Variants of an antibody Fv against an RNA-binding S4 domain-containing protein

The target is an RNA-binding S4 domain-containing protein from Bdellovibrionota, possibly a single domain of it: MQDFIPPKPPKSFRIVLELNRSEKRLDAVLLAAIKAQSEDLNLREITRTQYKELFKDGKILIKGQRATPSSSVAKGVTYVDILGFKNK

The starting Fv, with its heavy chain (HC) and light chain (LC) each numbered sequentially: VH: QVQLVQSGAEVKKPGSSVKVSCKASGGNFLLNEFSWVRQAPGQGLEYLGEVLVAFGDTNYNKKFKGRVTITADKSTSTAYMELSSLRSEDTAVYYCARSDGFIIVDGPQSQYWGQGTMVTVSS VL: DVVMTQSPLSLPVTLGQPASISCRSSQSLLNSDGNNYLNWFQQRPGQSPRRLIYKASNRSSGVPDRFSGSGSGTDFTLKISRVEAEDVGVYYCMQDFADPYTFGQGTKLEIK

Modelled complex:
Amino acid sequence: MQDFIPPKPPKSFRIVLELNRSEKRLDAVLLAAIKAQSEDLNLREITRTQYKELFKDGKILIKGQRATPSSSVAKGVTYVDILGFKNK
Amino acid sequence: QVQLVQSGAEVKKPGSSVKVSCKASGGNFLLNEFSWVRQAPGQGLEYLGEVLVAFGDTNYNKKFKGRVTITADKSTSTAYMELSSLRSEDTAVYYCARSDGFIIVDGPQSQYWGQGTMVTVSS
Amino acid sequence: DVVMTQSPLSLPVTLGQPASISCRSSQSLLNSDGNNYLNWFQQRPGQSPRRLIYKASNRSSGVPDRFSGSGSGTDFTLKISRVEAEDVGVYYCMQDFADPYTFGQGTKLEIK
Repeated sequence: MQDFIPPKPPKSFRIVLELNRSEKRLDAVLLAAIKAQSEDLNLREITRTQYKELFKDGKILIKGQRATPSSSVAKGVTYVDILGFKNK
Repeated sequence: QVQLVQSGAEVKKPGSSVKVSCKASGGNFLLNEFSWVRQAPGQGLEYLGEVLVAFGDTNYNKKFKGRVTITADKSTSTAYMELSSLRSEDTAVYYCARSDGFIIVDGPQSQYWGQGTMVTVSS
Repeated sequence: DVVMTQSPLSLPVTLGQPASISCRSSQSLLNSDGNNYLNWFQQRPGQSPRRLIYKASNRSSGVPDRFSGSGSGTDFTLKISRVEAEDVGVYYCMQDFADPYTFGQGTKLEIK
């Protein structure tokens, strides 16, 4: 059975992307999404250094697998899970 | 609240160009897609194209063969559609529409429409 | 281009009765994310279009629950459980699966 909605990891923040076209760079798309959401204001204020460290430390997941900054993002819905960013 | 206000009606001669503006107020302009749709008198709806503001990515209905150019100006929160080499069959009401771009928010998604801009092409 | 075919093209309905509009696409609108990229729009006389349904079955914000969408692949339906006077207008299906996005020819709903 195809699982279209992956299980959300514990203590993660989930961003749901929906694209009308594929995009070449996950890091650009995801950062714009992080800046636009209002559910976690601490995450919204993430610095470029902190953001790069999330990727380096394998804390950005798609379907439970580590994503890279240069991953493409397909047309349609993609669930991106962000682990371990400092909560208040 | 989100409002889309389009520029006023235009009368154009064949062979000329028209540029319709769509000014957005409210919401987060960067994350939005702006689409353009037209409706000839007494006819149905026809998609022209769209722009994703964050990246400037555009998509055009190839029926228009490069006659359509869609842009967005982040500093003024305004989307534009320019149609060149006008013909009488381009006479229509032109609508802009704004959708949530590439983030799904919990709950129902929204879409907002401008009031329409009548473009009449006649000699 | 994906051809969108609506039926009926004219739909007279008695107030308070249900209405049903069919839309068929010339190819499947089911995406790899499991969603069908099919929309329904309402255009009341003299007004801009208004999206009612997206991804085949999701109501847009502010749309009454008497409107519902269903279907998958190539066959889709818009239902109005109880037609009200304000529902008069033209209804369009539209696919945003494949370029260029295309609309059906419209269904004019009237109170008889």

All structures and binding effects described here are computed predictions, and none is a laboratory measurement.

Problem: The starting design is the current lead. How does a mutant with arginine in place of HC Asp57, in CDR-H2, compare?

Solution: It outperforms the start in silico and becomes the current lead. Aspartate sits near the like charge of target Glu23, whereas arginine forms a salt bridge with it and lies against target Arg21. Turning repulsion into attraction probably outweighs bringing two positive charges together.

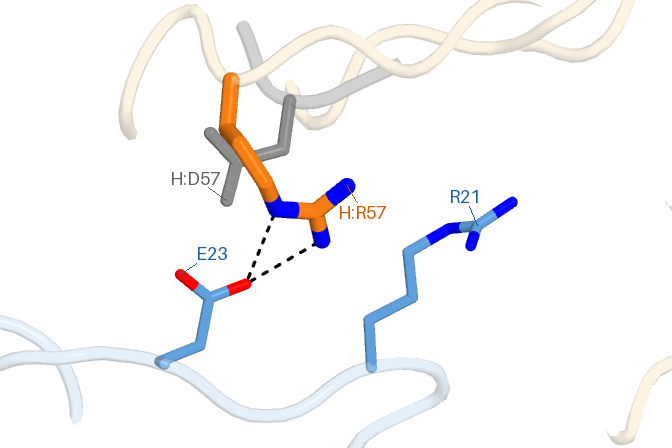
Arginine (new, orange) in place of HC Asp57 (old, gray), with target Arg21 and Glu23 in blue. These views use one predicted model apiece and draw its polar contacts as dashes; only those that persist from model to model count as bonds in the text.

Problem: What follows from proline in place of LC Asp33, in CDR-L1?

Solution: Predicted binding is weaker, so aspartate stays. It rests on target Gly76 and hydrogen-bonds to the backbone of target Val77, while proline only grazes target Met1 and Asp3. LC Asn31 also loses its bond to the backbone of target Lys75, suggesting that proline disturbs this loop's polar attachment.

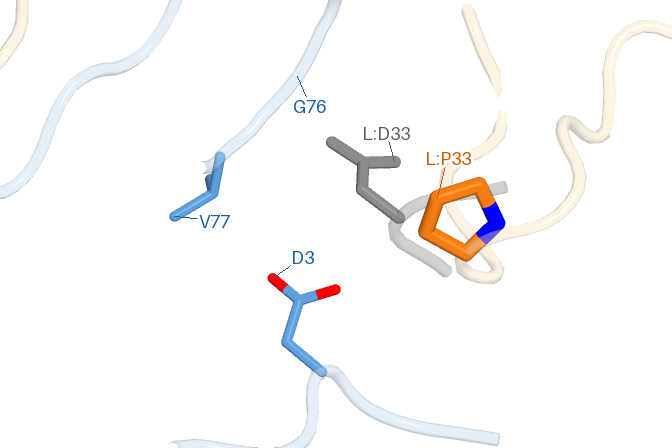
Proline in place of LC Asp33, with target Asp3, Gly76 and Val77.

Problem: Does tryptophan in place of HC Phe55, in CDR-H2, make a difference?

Solution: The mutant is about level by the score and is set aside. Both rings cover target Ala28 and Val29, and tryptophan adds packing and a hydrogen bond with target Glu23. Losses elsewhere, including the bond from HC Gln109 to target Glu18, may offset that.

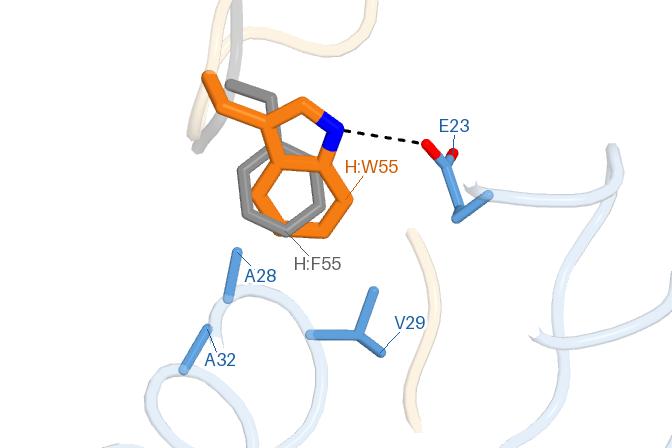
Tryptophan in place of HC Phe55, with target Glu23, Ala28 and Val29.

Problem: In CDR-H3, what is the effect of phenylalanine in place of HC Ile103 together with valine in place of HC Ile104?

Solution: Predicted binding is essentially unchanged, and both isoleucines remain. They make only marginal contact in the current lead. Phenylalanine reaches target Leu17, Ala33 and Ala36, while valine meets target Val16 and Glu18 and pairs its backbone with the former. The contacts do not explain why this fuller fit brings no gain.

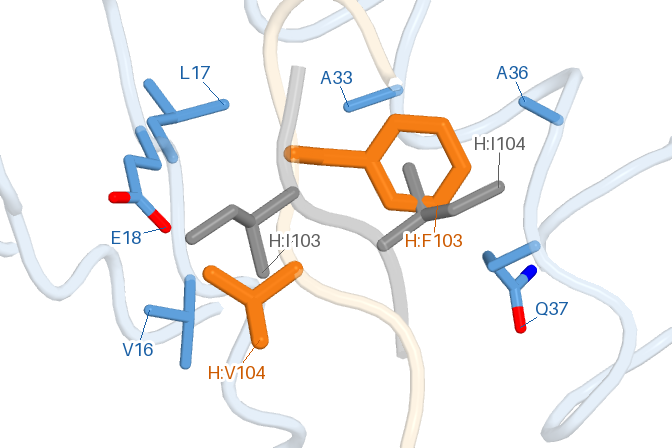
Phenylalanine and valine in place of HC Ile103 and Ile104, with target Val16, Leu17, Glu18 and Ala33.

Problem: How does CDR-H2 respond to histidine in place of HC Leu52 and glutamate in place of HC Arg57?

Solution: This mutant underperforms in silico and is dropped. Leucine brushes target Glu23, whereas histidine finds no lasting partner. Glutamate gains a salt bridge to target Arg21 but puts a negative charge back beside target Glu23. That echoes the starting aspartate, although the histidine may share the blame.

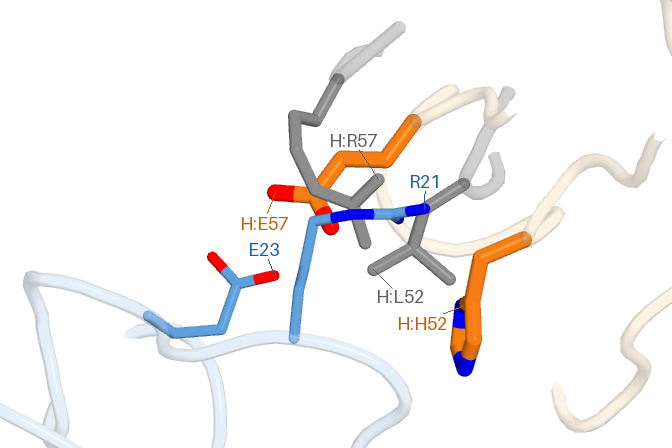
Glutamate and histidine in place of HC Arg57 and Leu52, with target Arg21 and Glu23.

Problem: What happens with leucine in place of HC Phe102, in CDR-H3?

Solution: The two perform alike in silico, so the current lead stands. Phenylalanine lies against target Leu19, Val29 and Ala32, and leucine against target Ala32 and Ala33. This nonpolar, largely helical surface seems to accept either hydrophobic shape.

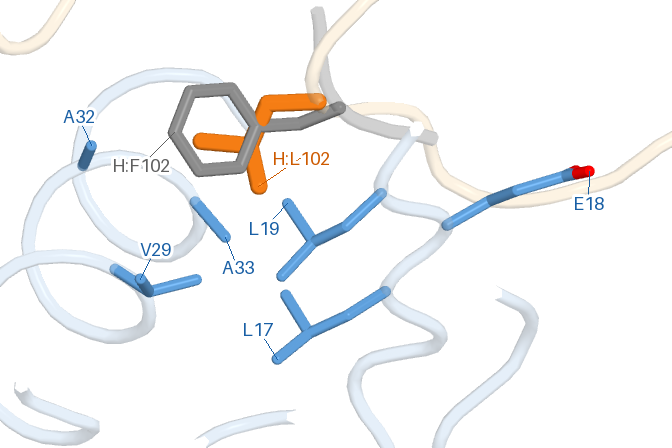
Leucine in place of HC Phe102, with target Leu19, Val29, Ala32 and Ala33.

Problem: How does threonine fare in place of HC Glu33, in CDR-H1?

Solution: It is comparable by the score and is not adopted. Glutamate packs against target Asn20 and hydrogen-bonds to it, while the shorter threonine hardly reaches it. Either that bond matters little, or a new one from HC Tyr47 to target Arg21 compensates.

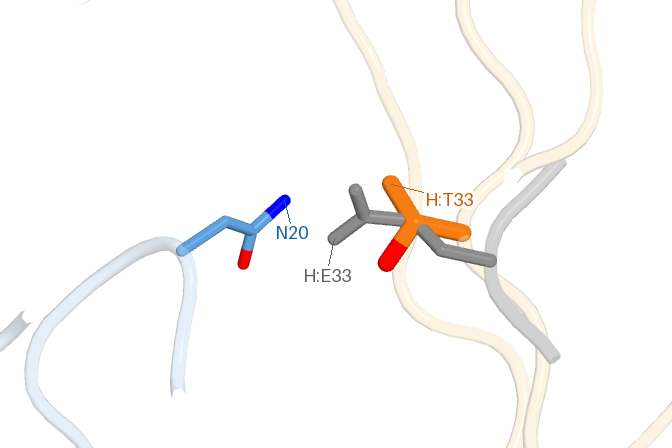
Threonine in place of HC Glu33, with target Asn20.

Problem: What comes of threonine in place of HC Ile103, in CDR-H3, plus aspartate in place of LC Asn31, in CDR-L1?

Solution: Predicted binding is far weaker, and neither is kept. In the current lead, the isoleucine skims target Val16 and Glu18, and the asparagine bonds to the backbone of target Lys75. The mutant cannot be placed reliably on the target, so its contacts are unknown. Reduced hydrophobicity at HC 103 or a missing hydrogen-bond donor at LC 31 could be responsible.

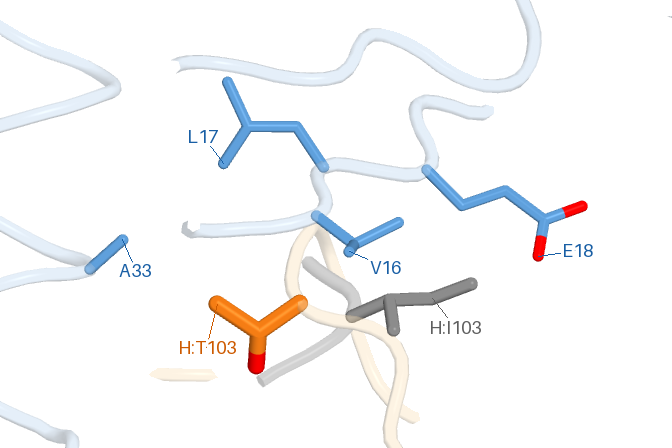
Threonine in place of HC Ile103, with target Val16, Leu17, Glu18 and Ala33.

Problem: Does phenylalanine in place of LC Tyr101, in CDR-L3, change the prediction?

Solution: Predicted binding stays about the same, and tyrosine is retained. Removing the hydroxyl removes a hydrogen bond to target Arg21, but the ring still leans on that residue. The hydroxyl appears dispensable here.

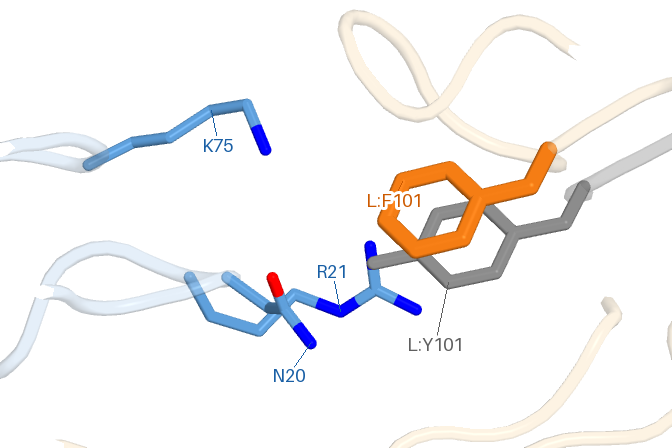
Phenylalanine in place of LC Tyr101, with target Asn20, Arg21 and Lys75.

Problem: How does leucine fare in place of HC Glu33, in CDR-H1?

Solution: It is superior by the score and joins the current lead. Leucine gives up glutamate's hydrogen bond to target Asn20 but keeps the packing, and HC Glu50 and Arg57 now bond to that asparagine. Since threonine brings no gain, removing the charge seems insufficient, and nonpolar reach may be what helps.

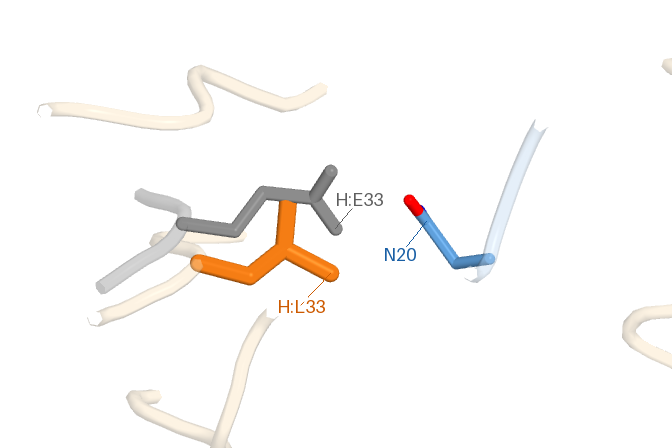
Leucine in place of HC Glu33, with target Asn20.

Problem: What results from tryptophan in place of LC Ser32, in CDR-L1, with glutamine in place of LC Tyr101, in CDR-L3?

Solution: The mutant roughly ties in silico and is not carried forward. Serine only grazes target Phe4, whereas tryptophan rests on target Ala74 and bonds to the backbone of target Lys75. Glutamine loses tyrosine's bond to the backbone of target Asn20 and most of its contact with target Arg21. Gain and loss may cancel.

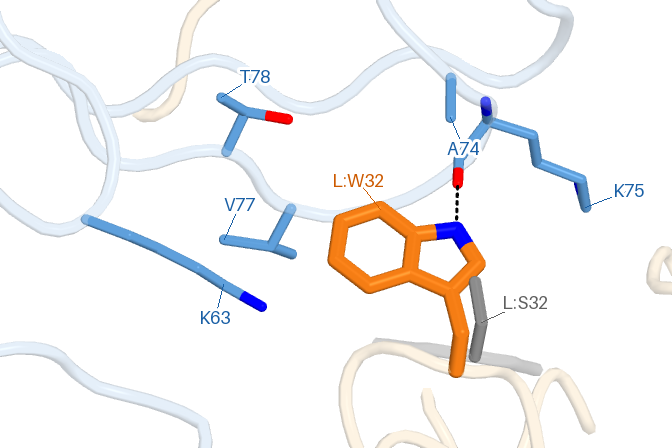
Tryptophan in place of LC Ser32, with target Ala74, Lys75 and Val77.

Problem: What about glutamine in place of HC Glu50, in CDR-H2, with serine in place of LC Tyr101?

Solution: The pair is predicted to weaken binding and is discarded. Glutamate forms a salt bridge with target Arg21 and a hydrogen bond with target Asn20, and neutral glutamine keeps neither. Serine loses tyrosine's hold on the same two residues. Other substitutions at LC 101 are tolerated, which points toward the lost charge without isolating it.

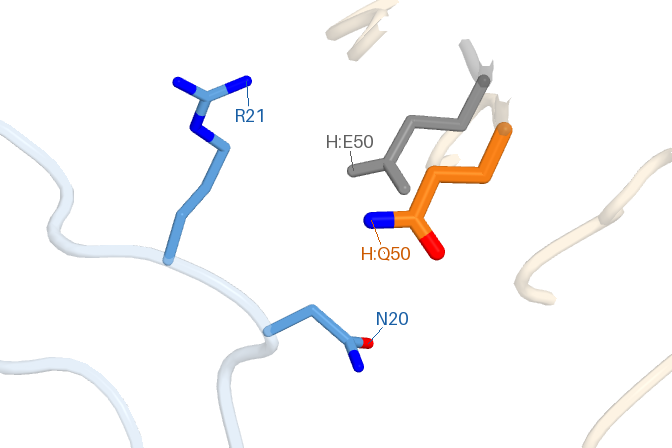
Glutamine in place of HC Glu50, with target Asn20 and Arg21.

Problem: What does alanine do in place of HC Gly101, in CDR-H3?

Solution: It leaves predicted binding much as it is, so glycine stays. Glycine has no consistent contact, and alanine only just reaches target Glu18 and Leu19. HC Ile104 loses a backbone bond to target Val16, with no evident net cost.

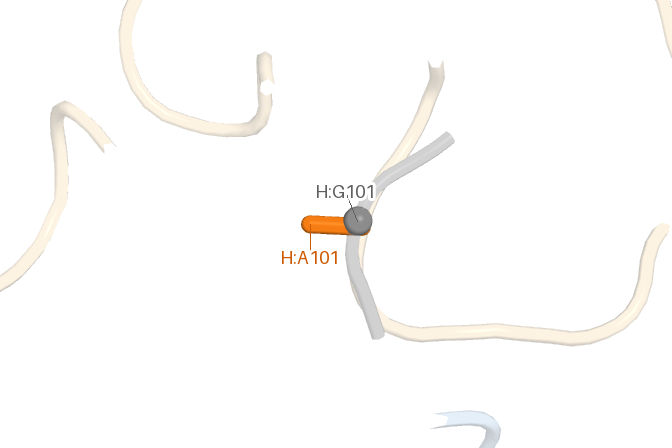
Alanine in place of HC Gly101, with no target residue near enough to be drawn.

Problem: How does tryptophan in place of LC Asn35, in CDR-L1, compare?

Solution: It is about equal by the score and is left out. Asparagine makes glancing contact with target Val77, and tryptophan does the same with target Met1 and Val77. The position probably lies too near the rim for extra bulk to count.

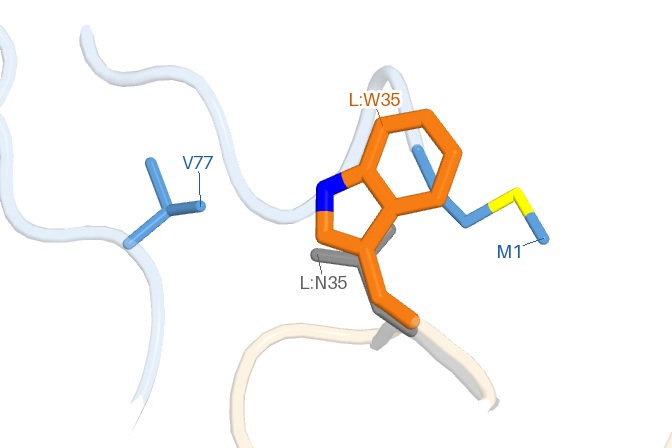
Tryptophan in place of LC Asn35, with target Met1 and Val77.

Problem: What is the effect of leucine in place of HC Phe55, in CDR-H2, with tryptophan in place of LC Asp96, in CDR-L3?

Solution: The pair is predicted to strengthen binding, and both enter the current lead. Leucine preserves the packing against target Glu23, Ala28 and Val29. Tryptophan keeps the bond from its own backbone to target Lys75 and adds packing against target Asn20, which gains a bond from LC Tyr101 but eases away from HC Leu33. The new cover for that asparagine is a plausible cause, though neither substitution is tested alone.

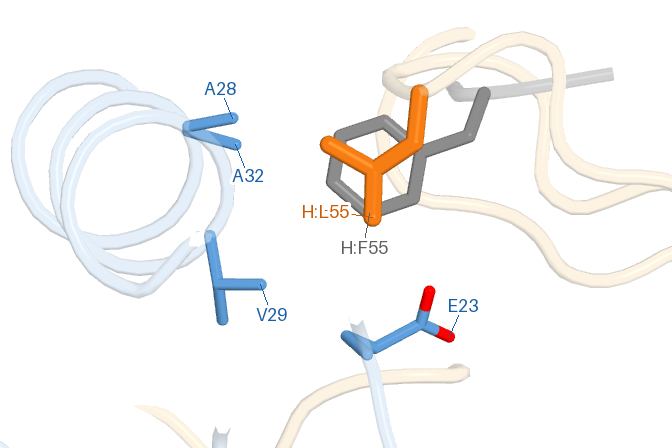
Leucine in place of HC Phe55, with target Glu23, Ala28 and Val29.

Problem: What follows from isoleucine in place of HC Leu33 and tyrosine in place of HC Glu50?

Solution: This mutant is far inferior by the score, and the current lead holds. Isoleucine, like leucine here, scarcely meets target Asn20. Tyrosine lies against that asparagine but forfeits glutamate's hydrogen bond to it and the salt bridge with target Arg21. Bonds from HC Tyr47 and Arg57 to this target loop also vanish. A disrupted polar network is the likely reason, though isoleucine may contribute.

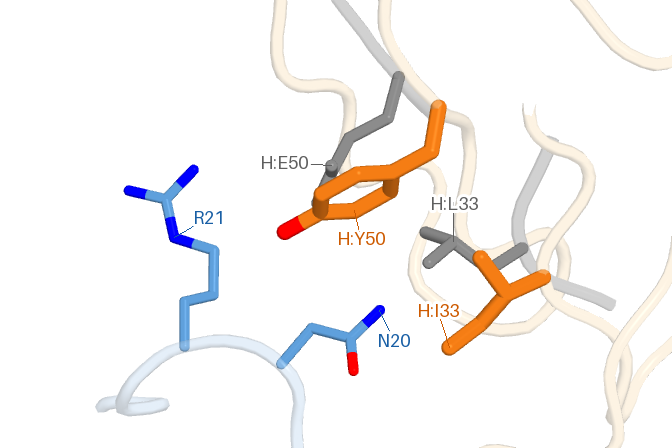
Tyrosine and isoleucine in place of HC Glu50 and Leu33, with target Asn20 and Arg21.

Problem: How does CDR-H3 respond to leucine in place of HC Phe102 and lysine in place of HC Ile104?

Solution: Predicted binding is stronger, and the mutant becomes the current lead. Packing at HC 102 shifts from target Leu19 and Ala32 to target Ala32 and Ala33, with a backbone bond to target Glu18. Isoleucine faces target Ala33 and Gln37, whereas lysine lies along target Val16, Glu18 and Val77, pairing its backbone with target Val16. Leucine alone is neutral in an earlier lead, which hints at lysine or the combination. The starting isoleucine makes the same contacts as lysine, so positive charge near target Glu18 may matter, although no salt bridge from it is modelled.

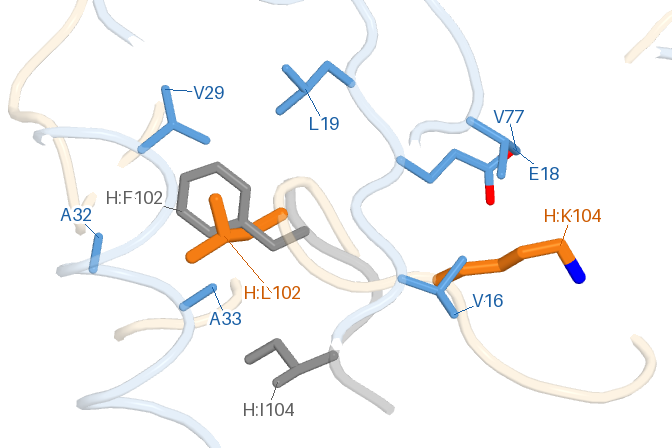
Leucine and lysine in place of HC Phe102 and Ile104, with target Val16, Glu18, Ala32, Ala33 and Val77.

This mutant is the best overall and far outperforms the start in silico, with a confidently modelled interface. It carries HC Leu33, Leu55, Arg57, Leu102 and Lys104, together with LC Trp96.

Its sequence is: VH: QVQLVQSGAEVKKPGSSVKVSCKASGGNFLLNLFSWVRQAPGQGLEYLGEVLVALGRTNYNKKFKGRVTITADKSTSTAYMELSSLRSEDTAVYYCARSDGLIKVDGPQSQYWGQGTMVTVSS VL: DVVMTQSPLSLPVTLGQPASISCRSSQSLLNSDGNNYLNWFQQRPGQSPRRLIYKASNRSSGVPDRFSGSGSGTDFTLKISRVEAEDVGVYYCMQWFADPYTFGQGTKLEIK

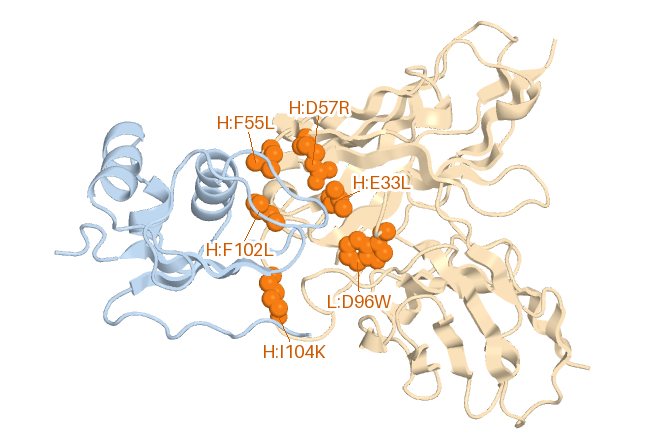
The whole final complex, with the target pale blue, the binder pale orange and side chains that differ from the start as orange spheres.

The predictions favor a binder that surrounds the target loop bearing Asn20, Arg21 and Glu23. That calls for an acid at HC 50 to pair with target Arg21 and a base at HC 57 to pair with target Glu23. HC Tyr47 and Asn59 and LC Asp99 and Tyr101 complete the polar network, while leucine at HC 33 and tryptophan at LC 96 give target Asn20 nonpolar cover.

Against the target helix, they favor hydrophobic side chains at HC 55, 102 and 103, where aromatic bulk offers no clear advantage. Along the target strand, they favor CDR-H3 backbone pairing with target Val16 and Glu18, with HC Lys104 alongside and LC Lys55 forming a salt bridge to that glutamate.

Proline at LC 33 is best avoided. On the less certain evidence of paired substitutions, so are an acid at HC 57, loss of the acid at HC 50, and threonine at HC 103 combined with aspartate at LC 31. Added contacts alone often leave predicted binding unchanged.